Researcher: The target is a DUF4440 domain-containing protein from Alphaproteobacteria.

Target sequence: MDLIERAQAEVINRHDFFVEWFTGRAGEKDMEVSARAFAPDMLMIEPDGKMIRAGEIVGMITAARGKRPADFEIRVELVAARQIGNDIALVTYDEHQVIDGQKTARRSSAVFSADPEAPEGVVWRQLQETWITT

Starting antibody Fv: VH: QVQLQQWGAGLLKPSETLSLTCAVYGGSSSFHYISWIRQPPGKGLEWIGEINTRGLTEYNPSLKSRVTMSVDTSKNQFSLKVSSVTAADTAVYFCARENIRMIAFAVWGKGTTVTVSS VL: QSVLTQPPSASGTPGQRVSISCSGSSSNIEEVYVWWYQQLPGTAPKLLIFSNDERPSGVPDRFSGSKSGTSASLAISGLRSEDEADYYCAAYDVSLRALVFGTGTKVTVL

In silico complex, binder last:
């Protein structure tokens, strides 16, 4: 798989894990694996502009096991992807959620670098999300 | 919109089982995540554990051997049991509902005072 | 010792700024969001700050939260007599796998 294909797979597979974890269906071993997907210096910017560092990302995911109802769903749509130089992939995707019957959507830009120790061979380096207004 | 009502026995003897109930009223959600928190007289807050509408629980490790939580989904009633009580279990017991979006205790019950005789 | 440590008391006169620290560790404050709760005498706690620095609807903007490293802080600007209460930080501890409340700070308005 090339770098772009690995990054696209990571986006999809990580959000599939989030559904299993937040609904309480995934075990702690699966969380240990998932935590390796995030670079130590990762930065996330939420749609309201709040900045979250990598430790908070992993810690908040860990703390939120089972905190979504059974109808919680995430659907990812890949919008664009490109490689920058030899080592960086940029993926743009839309994320549609259902939480307790309420629907939201956000468009995200994510930066990945190659890391053979990561679950999909890439690590998240930065994520920025923007609300999609409907 | 969402309101919590608590009840249960307030006076216990040592070795008895504490049993409290928290009922959820109002709001549009059928999914609830309920924590129990206690506060001994003149002291701070201690998280006992949590339970959701599906019956998924997590207990404070310091109390886990004596604590059981359950839910009656037909009535939206969440129960706390603490076995083998001592005077150290004397406290005001609160239930609190986690807001799904804030992941925070946005709604609290009024509290139930439990006294364990010495 | 306590997992989340706060000063036992803080005081100020009306209009002053009061800050309350919450000292934690790399297994809690550094890795998770911090919450703050206000407890008026004889009442249940009330959510004051969530997600480190966000206020629920109805909480005045003179309440502010911040976080740096393993410590968090609540600030009350423009102190009023109605702010006389106990204040608790809270955070999940990933090592304990438990929600932890701070030791509590009694704020007195002089």
């Amino acid at each position: 798989m090339d770098l772009i294909e690995r990054a696209q797979a990571e986006v999809i597979n990580r959000h599939d894990f989030f559904v299993e974890w937040f609904t309480g269906r995934a075990g702690e071993k699966d969380m240990e694996v998932s935590a390796r997907a995030f670079a130590p210096d990762m930065l996330m910017i939420e749609p309201d502009g709040k900045m979250i560092r990598a430790g908070e990302i992993v810690g908040m995911i860990t703390a939120a096991r089972g905190k979504r109802p059974a109808d919680f769903e995430i659907r990812v749509e890949l919008v664009a992807a490109r490689q920058i130089g030899n080592d960086i992939a940029l993926v743009t995707y839309d994320e549609h959620q259902v939480i307790d019957g309420q629907k939201t959507a956000r468009r995200s830009s994510a930066v990945f670098s190659a890391d053979p120790e990561a679950p999909e061979g890439v690590v998240w380096r930065q994520l920025q999300e923007t609300w999609i207004t409907t | 919109q969402v309101q919590l009502q608590q009840w249960g026995a307030g006076l216990l003897k040592p070795s008895e089982t504490l049993s409290l109930t928290c009922a959820v009223y109002g709001g549009s959600s059928s999914f609830h995540y309920i924590s129990w928190i206690r506060q001994p007289p003149g002291k701070g807050l201690e998280w006992i554990g949590e339970i959701n509408t599906r019956g998924l629980t997590e207990y404070n490790p310091s109390l886990k051997s004596r604590v059981t939580m359950s839910v009656d989904t037909s009535k939206n009633q969440f129960s706390l049991k603490v076995s083998s009580v001592t005077a150290a279990d004397t406290a005001v017991y609160f239930c609190a509902r986690e807001n799904i979006r804030m992941i925070a205790f946005a709604v609290w019950g009024k509290g139930t005072t439990v006294t364990v005789s010495s | 010792q306590s997992v989340l440590t706060q000063p036992p008391s803080a005081s100020g006169t009306p209009g002053q700024r009061v800050s309350i620290s919450c000292s934690g560790s790399s297994s809690n404050i550094e890795e998770v969001y911090v919450w703050w709760y206000q407890q008026l005498p004889g009442t249940a706690p009330k959510l004051l700050i969530f997600s480190n620095d966000e206020r629920p609807s109805g909480v005045p903007d003179r309440f502010s939260g911040s976080k740096s490293g393993t410590s968090a802080s609540l600030a009350i600007s423009g102190l009023r007599s109605e702010d006389e209460a106990d204040y608790y930080c809270a955070a999940y501890d990933v090592s304990l796998r438990a929600l932890v409340f701070g030791t509590g700070t009694k704020v007195t308005v002089l």

All structures and binding effects here are computed, not measured.

Numbering each chain sequentially, what does VH p.Glu98Tyr do?

Modeller: The predicted effect is positive, making this the running best. This CDR-H3 position loses its salt bridge to target Lys67 but still lies against it, suggesting that a ring suits the lysine's hydrocarbon stem. Contacts also shift elsewhere, with VL gaining target Arg53, Gly55 and Thr62.

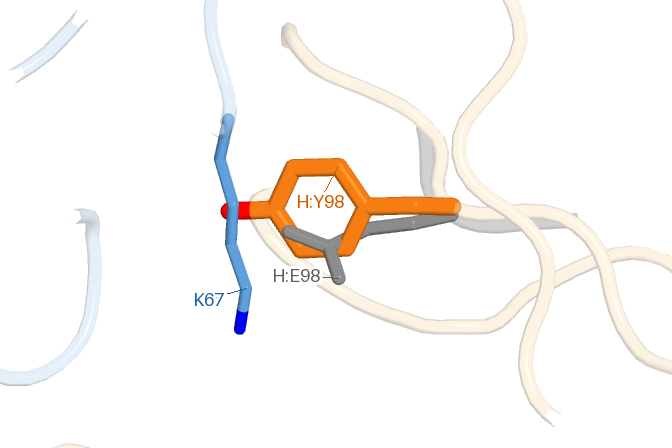
VH p.Glu98Tyr beside target Lys67, with the old side chain gray, the new one orange and the target blue. The close-ups each come from a single predicted structure, whose polar contacts are dashed; the discussion ignores those that don't recur across predictions.

Researcher: What about VL p.Val94Leu with VL p.Arg97Lys?

Modeller: Together they have a positive predicted effect, and both carry forward. In CDR-L3, the longer leucine keeps target Thr62 and also reaches Gly59. The lysine retains the salt bridge to target Glu28 without arginine's packing. Neither substitution can be credited alone.

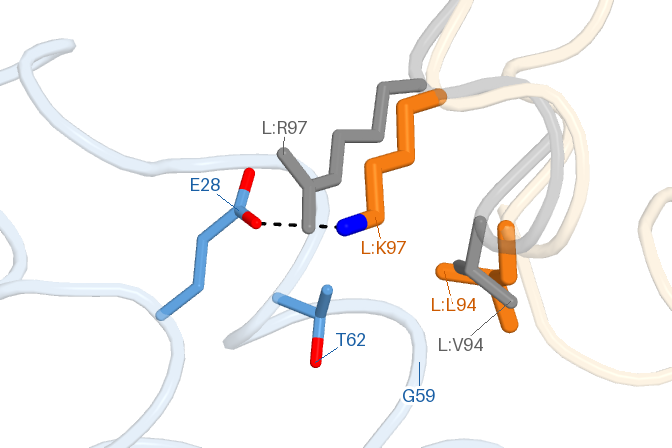
VL p.Val94Leu and p.Arg97Lys with target Glu28, Gly59 and Thr62.

Researcher: And VH p.Phe31Met, in CDR-H1?

Modeller: Its predicted effect is negative, so phenylalanine stays. The ring spans target Lys67, Arg68 and Pro69, whereas methionine holds only Pro69. A broad, rigid face probably covers this loop better than a flexible chain.

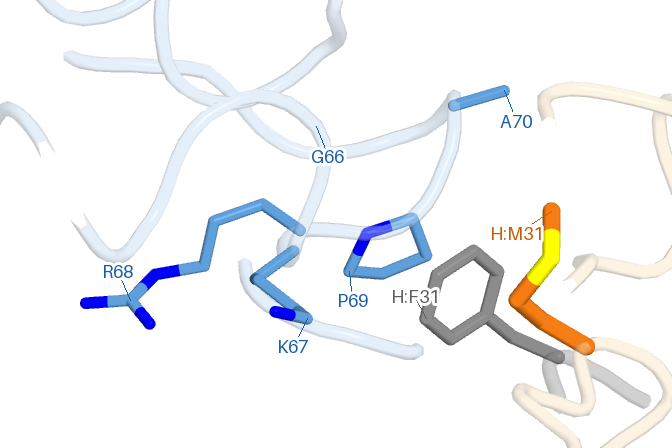
VH p.Phe31Met against the target loop from Gly66 to Ala70.

Researcher: How does VL p.Glu31Gln fare?

Modeller: The prediction is neutral, and the running best stands. This CDR-L1 glutamate pairs with target Arg53, rests on Gly55 and hydrogen-bonds to the Glu56 backbone. Glutamine only grazes that region, but new contacts, including a hydrogen bond from VL Asn52 to target Glu56, may compensate.

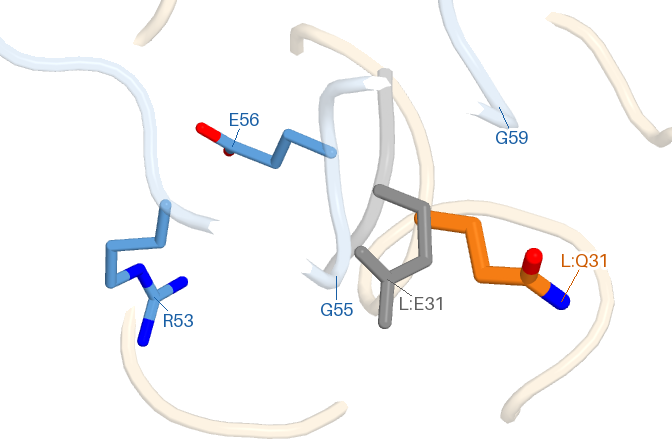
VL p.Glu31Gln near target Arg53, Gly55, Glu56 and Gly59.

Researcher: What happens with VH p.Tyr98Asp plus VL p.Leu94Asn?

Modeller: The predicted effect is strongly negative, and neither is kept. Tyrosine lies against target Lys67, and leucine against target Gly59 and Thr62. Small polar replacements plausibly sacrifice that packing, but the variant cannot be placed reliably, so its contacts are unknown.

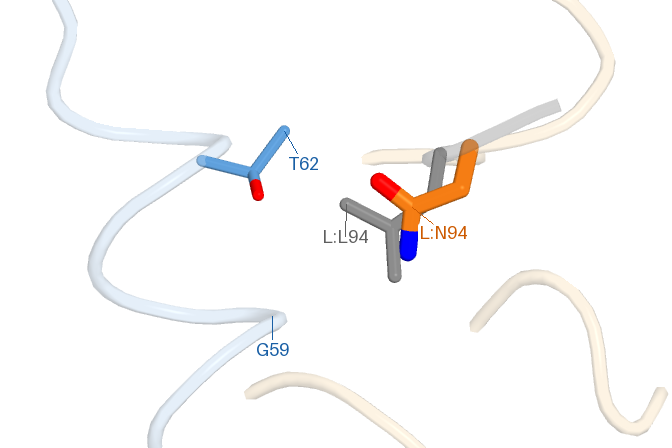
VL p.Leu94Asn near target Gly59 and Thr62, with the variant overlaid on the earlier design's pose.

Researcher: And VL p.Val32Asp?

Modeller: Valine stays, because the predicted effect is strongly negative. It sits in CDR-L1 against Gly59 on a target helix. Burying a charge there would probably be costly, though the aspartate variant has no trustworthy binding arrangement to confirm this.

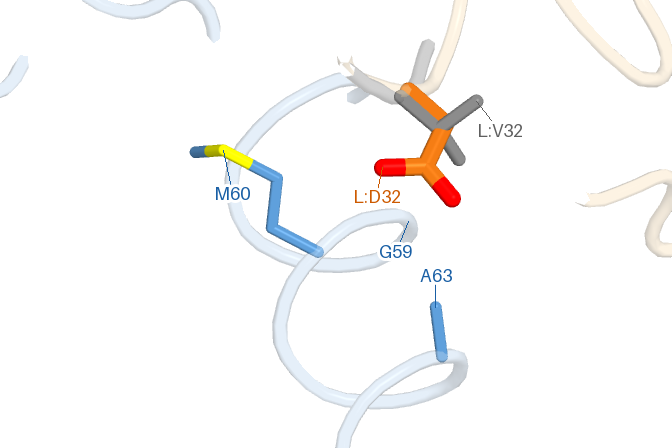
VL p.Val32Asp overlaid on the earlier design's pose, near target Gly59, Met60 and Ala63.

Researcher: What does VL p.Glu54Gln do in CDR-L2?

Modeller: It is predicted to be neutral and is not adopted. Glutamate forms a salt bridge with target Lys50 but also sits near the negatively charged target Asp48. Glutamine merely brushes Lys50, so losing an attraction and a repulsion may roughly cancel.

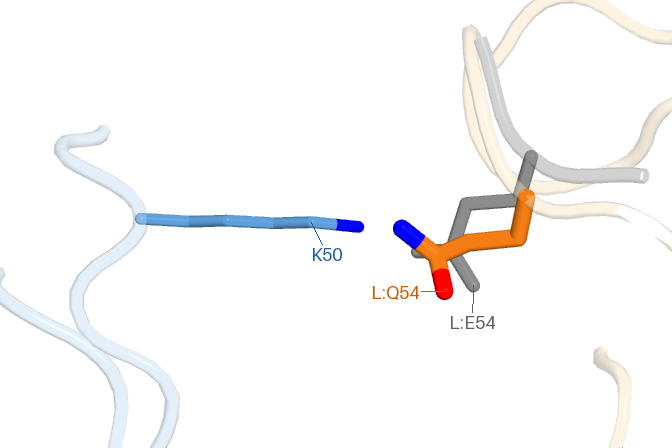
VL p.Glu54Gln beside target Lys50.

Researcher: How about VH p.Tyr33Val?

Modeller: A strongly positive predicted effect makes this the running best. The CDR-H1 tyrosine contacts target Gly66 and Lys67. Valine keeps only Lys67, while VH Arg54 gains a hydrogen bond to the backbone of target Arg68. A smaller side chain may let the loop settle better, though the contacts hardly explain so large a gain.

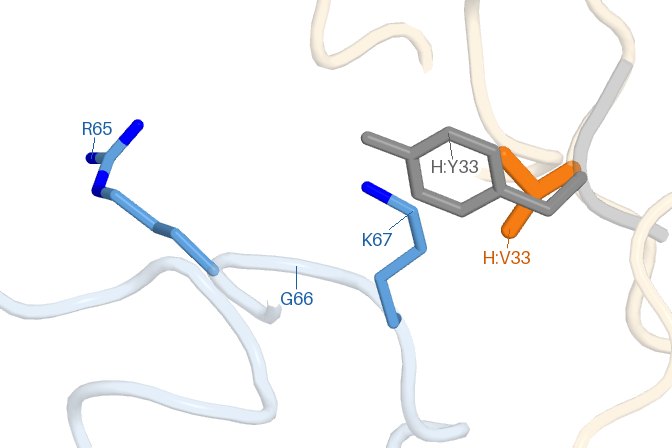
VH p.Tyr33Val with target Arg65, Gly66 and Lys67.

Researcher: What comes of VH p.Tyr98Phe with VH p.Phe105Arg?

Modeller: The pair's predicted effect is strongly negative, so both are dropped. Tyr98 leans on target Lys67 and Phe105 skims it, while neither replacement holds a stable target contact. The missing hydroxyl, a new positive charge near the lysine, or both could be responsible.

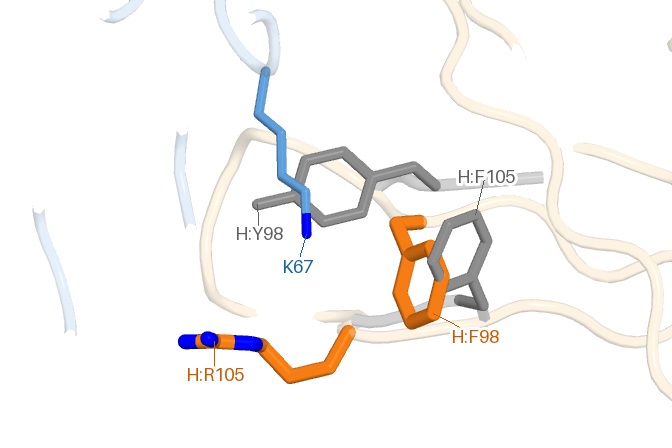
VH p.Tyr98Phe and p.Phe105Arg around target Lys67.

Researcher: And VH p.Tyr98Asp with VL p.Tyr33Trp?

Modeller: This is strongly negative in the prediction, leaving the running best unchanged. Aspartate trades packing against target Lys67 for a salt bridge, and VH Val33 loses that lysine. In CDR-L1, tryptophan keeps target Met60 and adds Ile52 and Glu56, hydrogen-bonding to the latter. Lost packing around Lys67 may outweigh these gains, but the two substitutions cannot be separated.

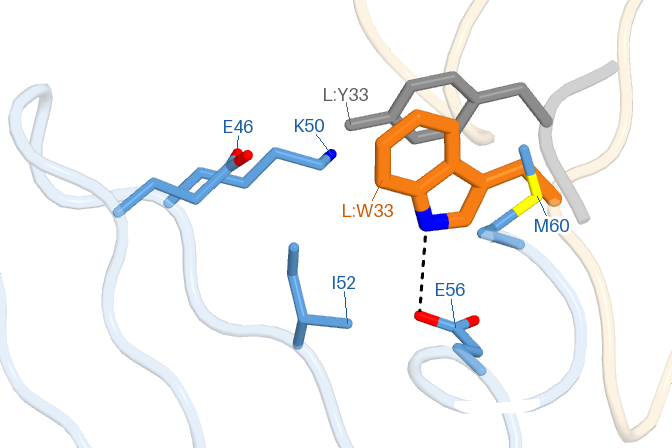
VL p.Tyr33Trp among target Glu46, Lys50, Ile52, Glu56 and Met60.

Researcher: What about VL p.Glu31Tyr?

Modeller: The predicted effect is neutral, so glutamate remains. Tyrosine rests against target Gly55 and Glu56, giving up the backbone hydrogen bond and the salt bridge to target Arg53. That charge pair again looks dispensable.

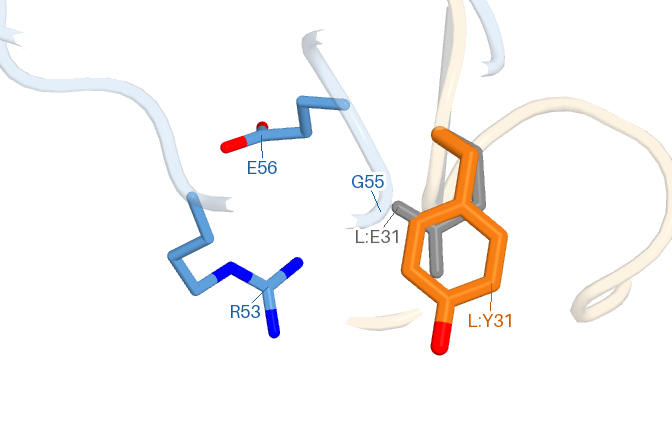
VL p.Glu31Tyr with target Arg53, Gly55 and Glu56.

Researcher: How do VH p.Arg54Gly and VL p.Glu31Lys do together?

Modeller: Their combined predicted effect is neutral, and neither carries forward. In CDR-H2, glycine loses arginine's hydrogen bonds to the target backbone at Thr23 and Arg68, and its packing against Ala70. The lysine loses target Arg53 and only skims the nearby helix. VL Tyr33 and Asn52 pick up target Glu56, possibly offsetting the losses.

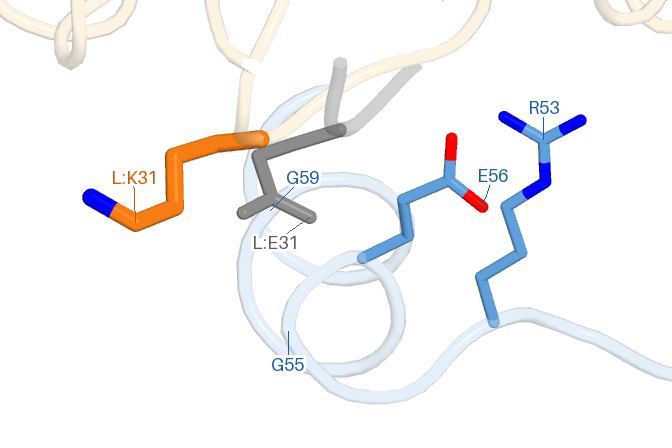
VL p.Glu31Lys near target Arg53, Gly55, Glu56 and Gly59.

Researcher: And VH p.Arg54Gly with VH p.Arg101Tyr?

Modeller: The prediction is again neutral, and the running best holds. Glycine gives up the same contacts, while position 101 in CDR-H3 goes from brushing target Gln102 to brushing both Ile99 and Gln102. The contacts do not explain why losing VH Arg54 is tolerated.

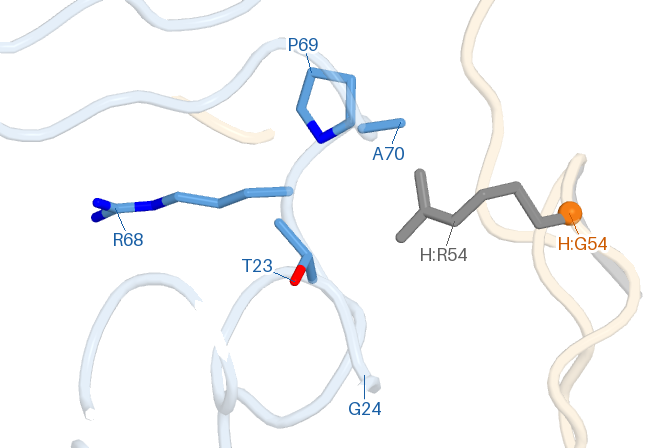
VH p.Arg54Gly near target Thr23, Gly24, Arg68, Pro69 and Ala70.

Researcher: What does VH p.Leu56Asn do?

Modeller: It has a negative predicted effect, so leucine stays. This CDR-H2 residue lightly touches target Gly24, Arg65 and Gly66, whereas asparagine just reaches Thr23. VH Arg54 also shifts its packing from target Ala70 to Thr23. Leucine may help position its loop, but such faint contacts leave the cause uncertain.

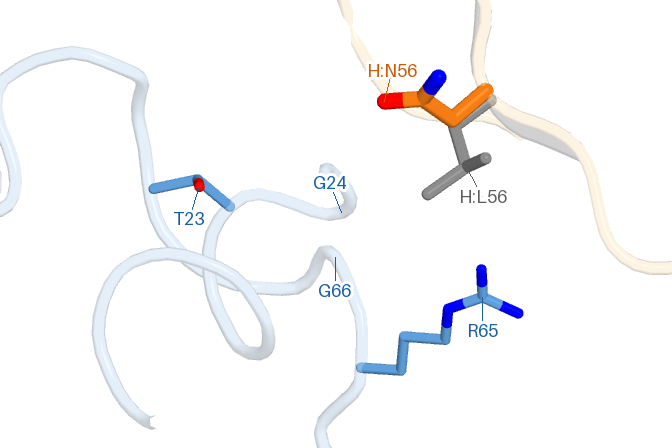
VH p.Leu56Asn with target Thr23, Gly24, Arg65 and Gly66.

Researcher: And VH p.Tyr98Gln?

Modeller: The predicted effect is strongly negative, and tyrosine is retained. Glutamine still lies against target Lys67 and adds a hydrogen bond to it. However, VH Val33 loses that lysine, VH Ile100 loses target Ile99, and VL Glu31 loses its salt bridge to target Arg53. This single substitution suggests that tyrosine supports the surrounding fit in a way a flexible polar partner does not.

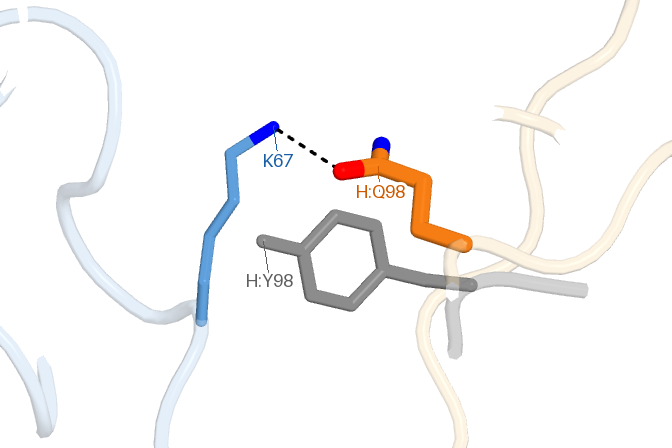
VH p.Tyr98Gln beside target Lys67.

Researcher: Which design is best overall?

Modeller: The one combining VH p.Tyr33Val and p.Glu98Tyr with VL p.Val94Leu and p.Arg97Lys. Relative to the start, the predicted effect is strongly positive, and the interface is modelled with confidence.

Its sequence: VH: QVQLQQWGAGLLKPSETLSLTCAVYGGSSSFHVISWIRQPPGKGLEWIGEINTRGLTEYNPSLKSRVTMSVDTSKNQFSLKVSSVTAADTAVYFCARYNIRMIAFAVWGKGTTVTVSS VL: QSVLTQPPSASGTPGQRVSISCSGSSSNIEEVYVWWYQQLPGTAPKLLIFSNDERPSGVPDRFSGSKSGTSASLAISGLRSEDEADYYCAAYDLSLKALVFGTGTKVTVL

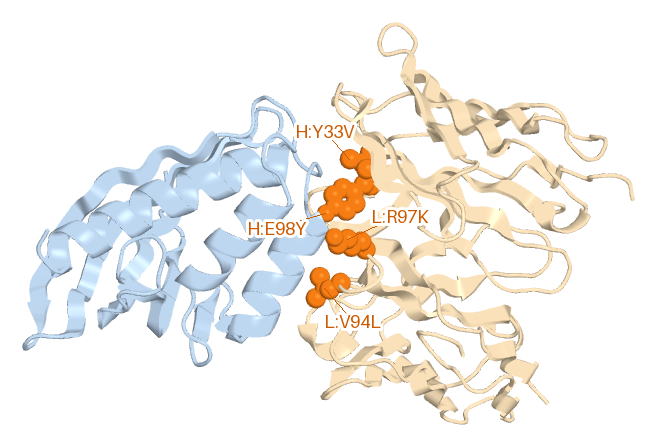
The whole final complex, with the target pale blue, the binder pale orange and side chains that differ from the start as orange spheres.

Researcher: So what does this target want from a binder?

Modeller: The predictions favor close packing around target Lys67 and its loop: tyrosine at VH 98, phenylalanine at VH 31 and a compact valine at VH 33, with VH Glu50 supplying a salt bridge. Against the target helix at Gly59 and Thr62, they favor nonpolar side chains, namely VL Val32 and, on evidence from paired substitutions only, VL Leu94. A positive residue at VL 97 pairs with target Glu28.

The charged residues at VL 31, VL 54 and VH 54 appear replaceable despite their contacts. The predictions argue against acids or glutamine at VH 98, aspartate at VL 32, methionine at VH 31, asparagine at VH 56, and VH Phe98 combined with Arg105. Overall, they favor preserving the shape of the fit over adding polar contacts.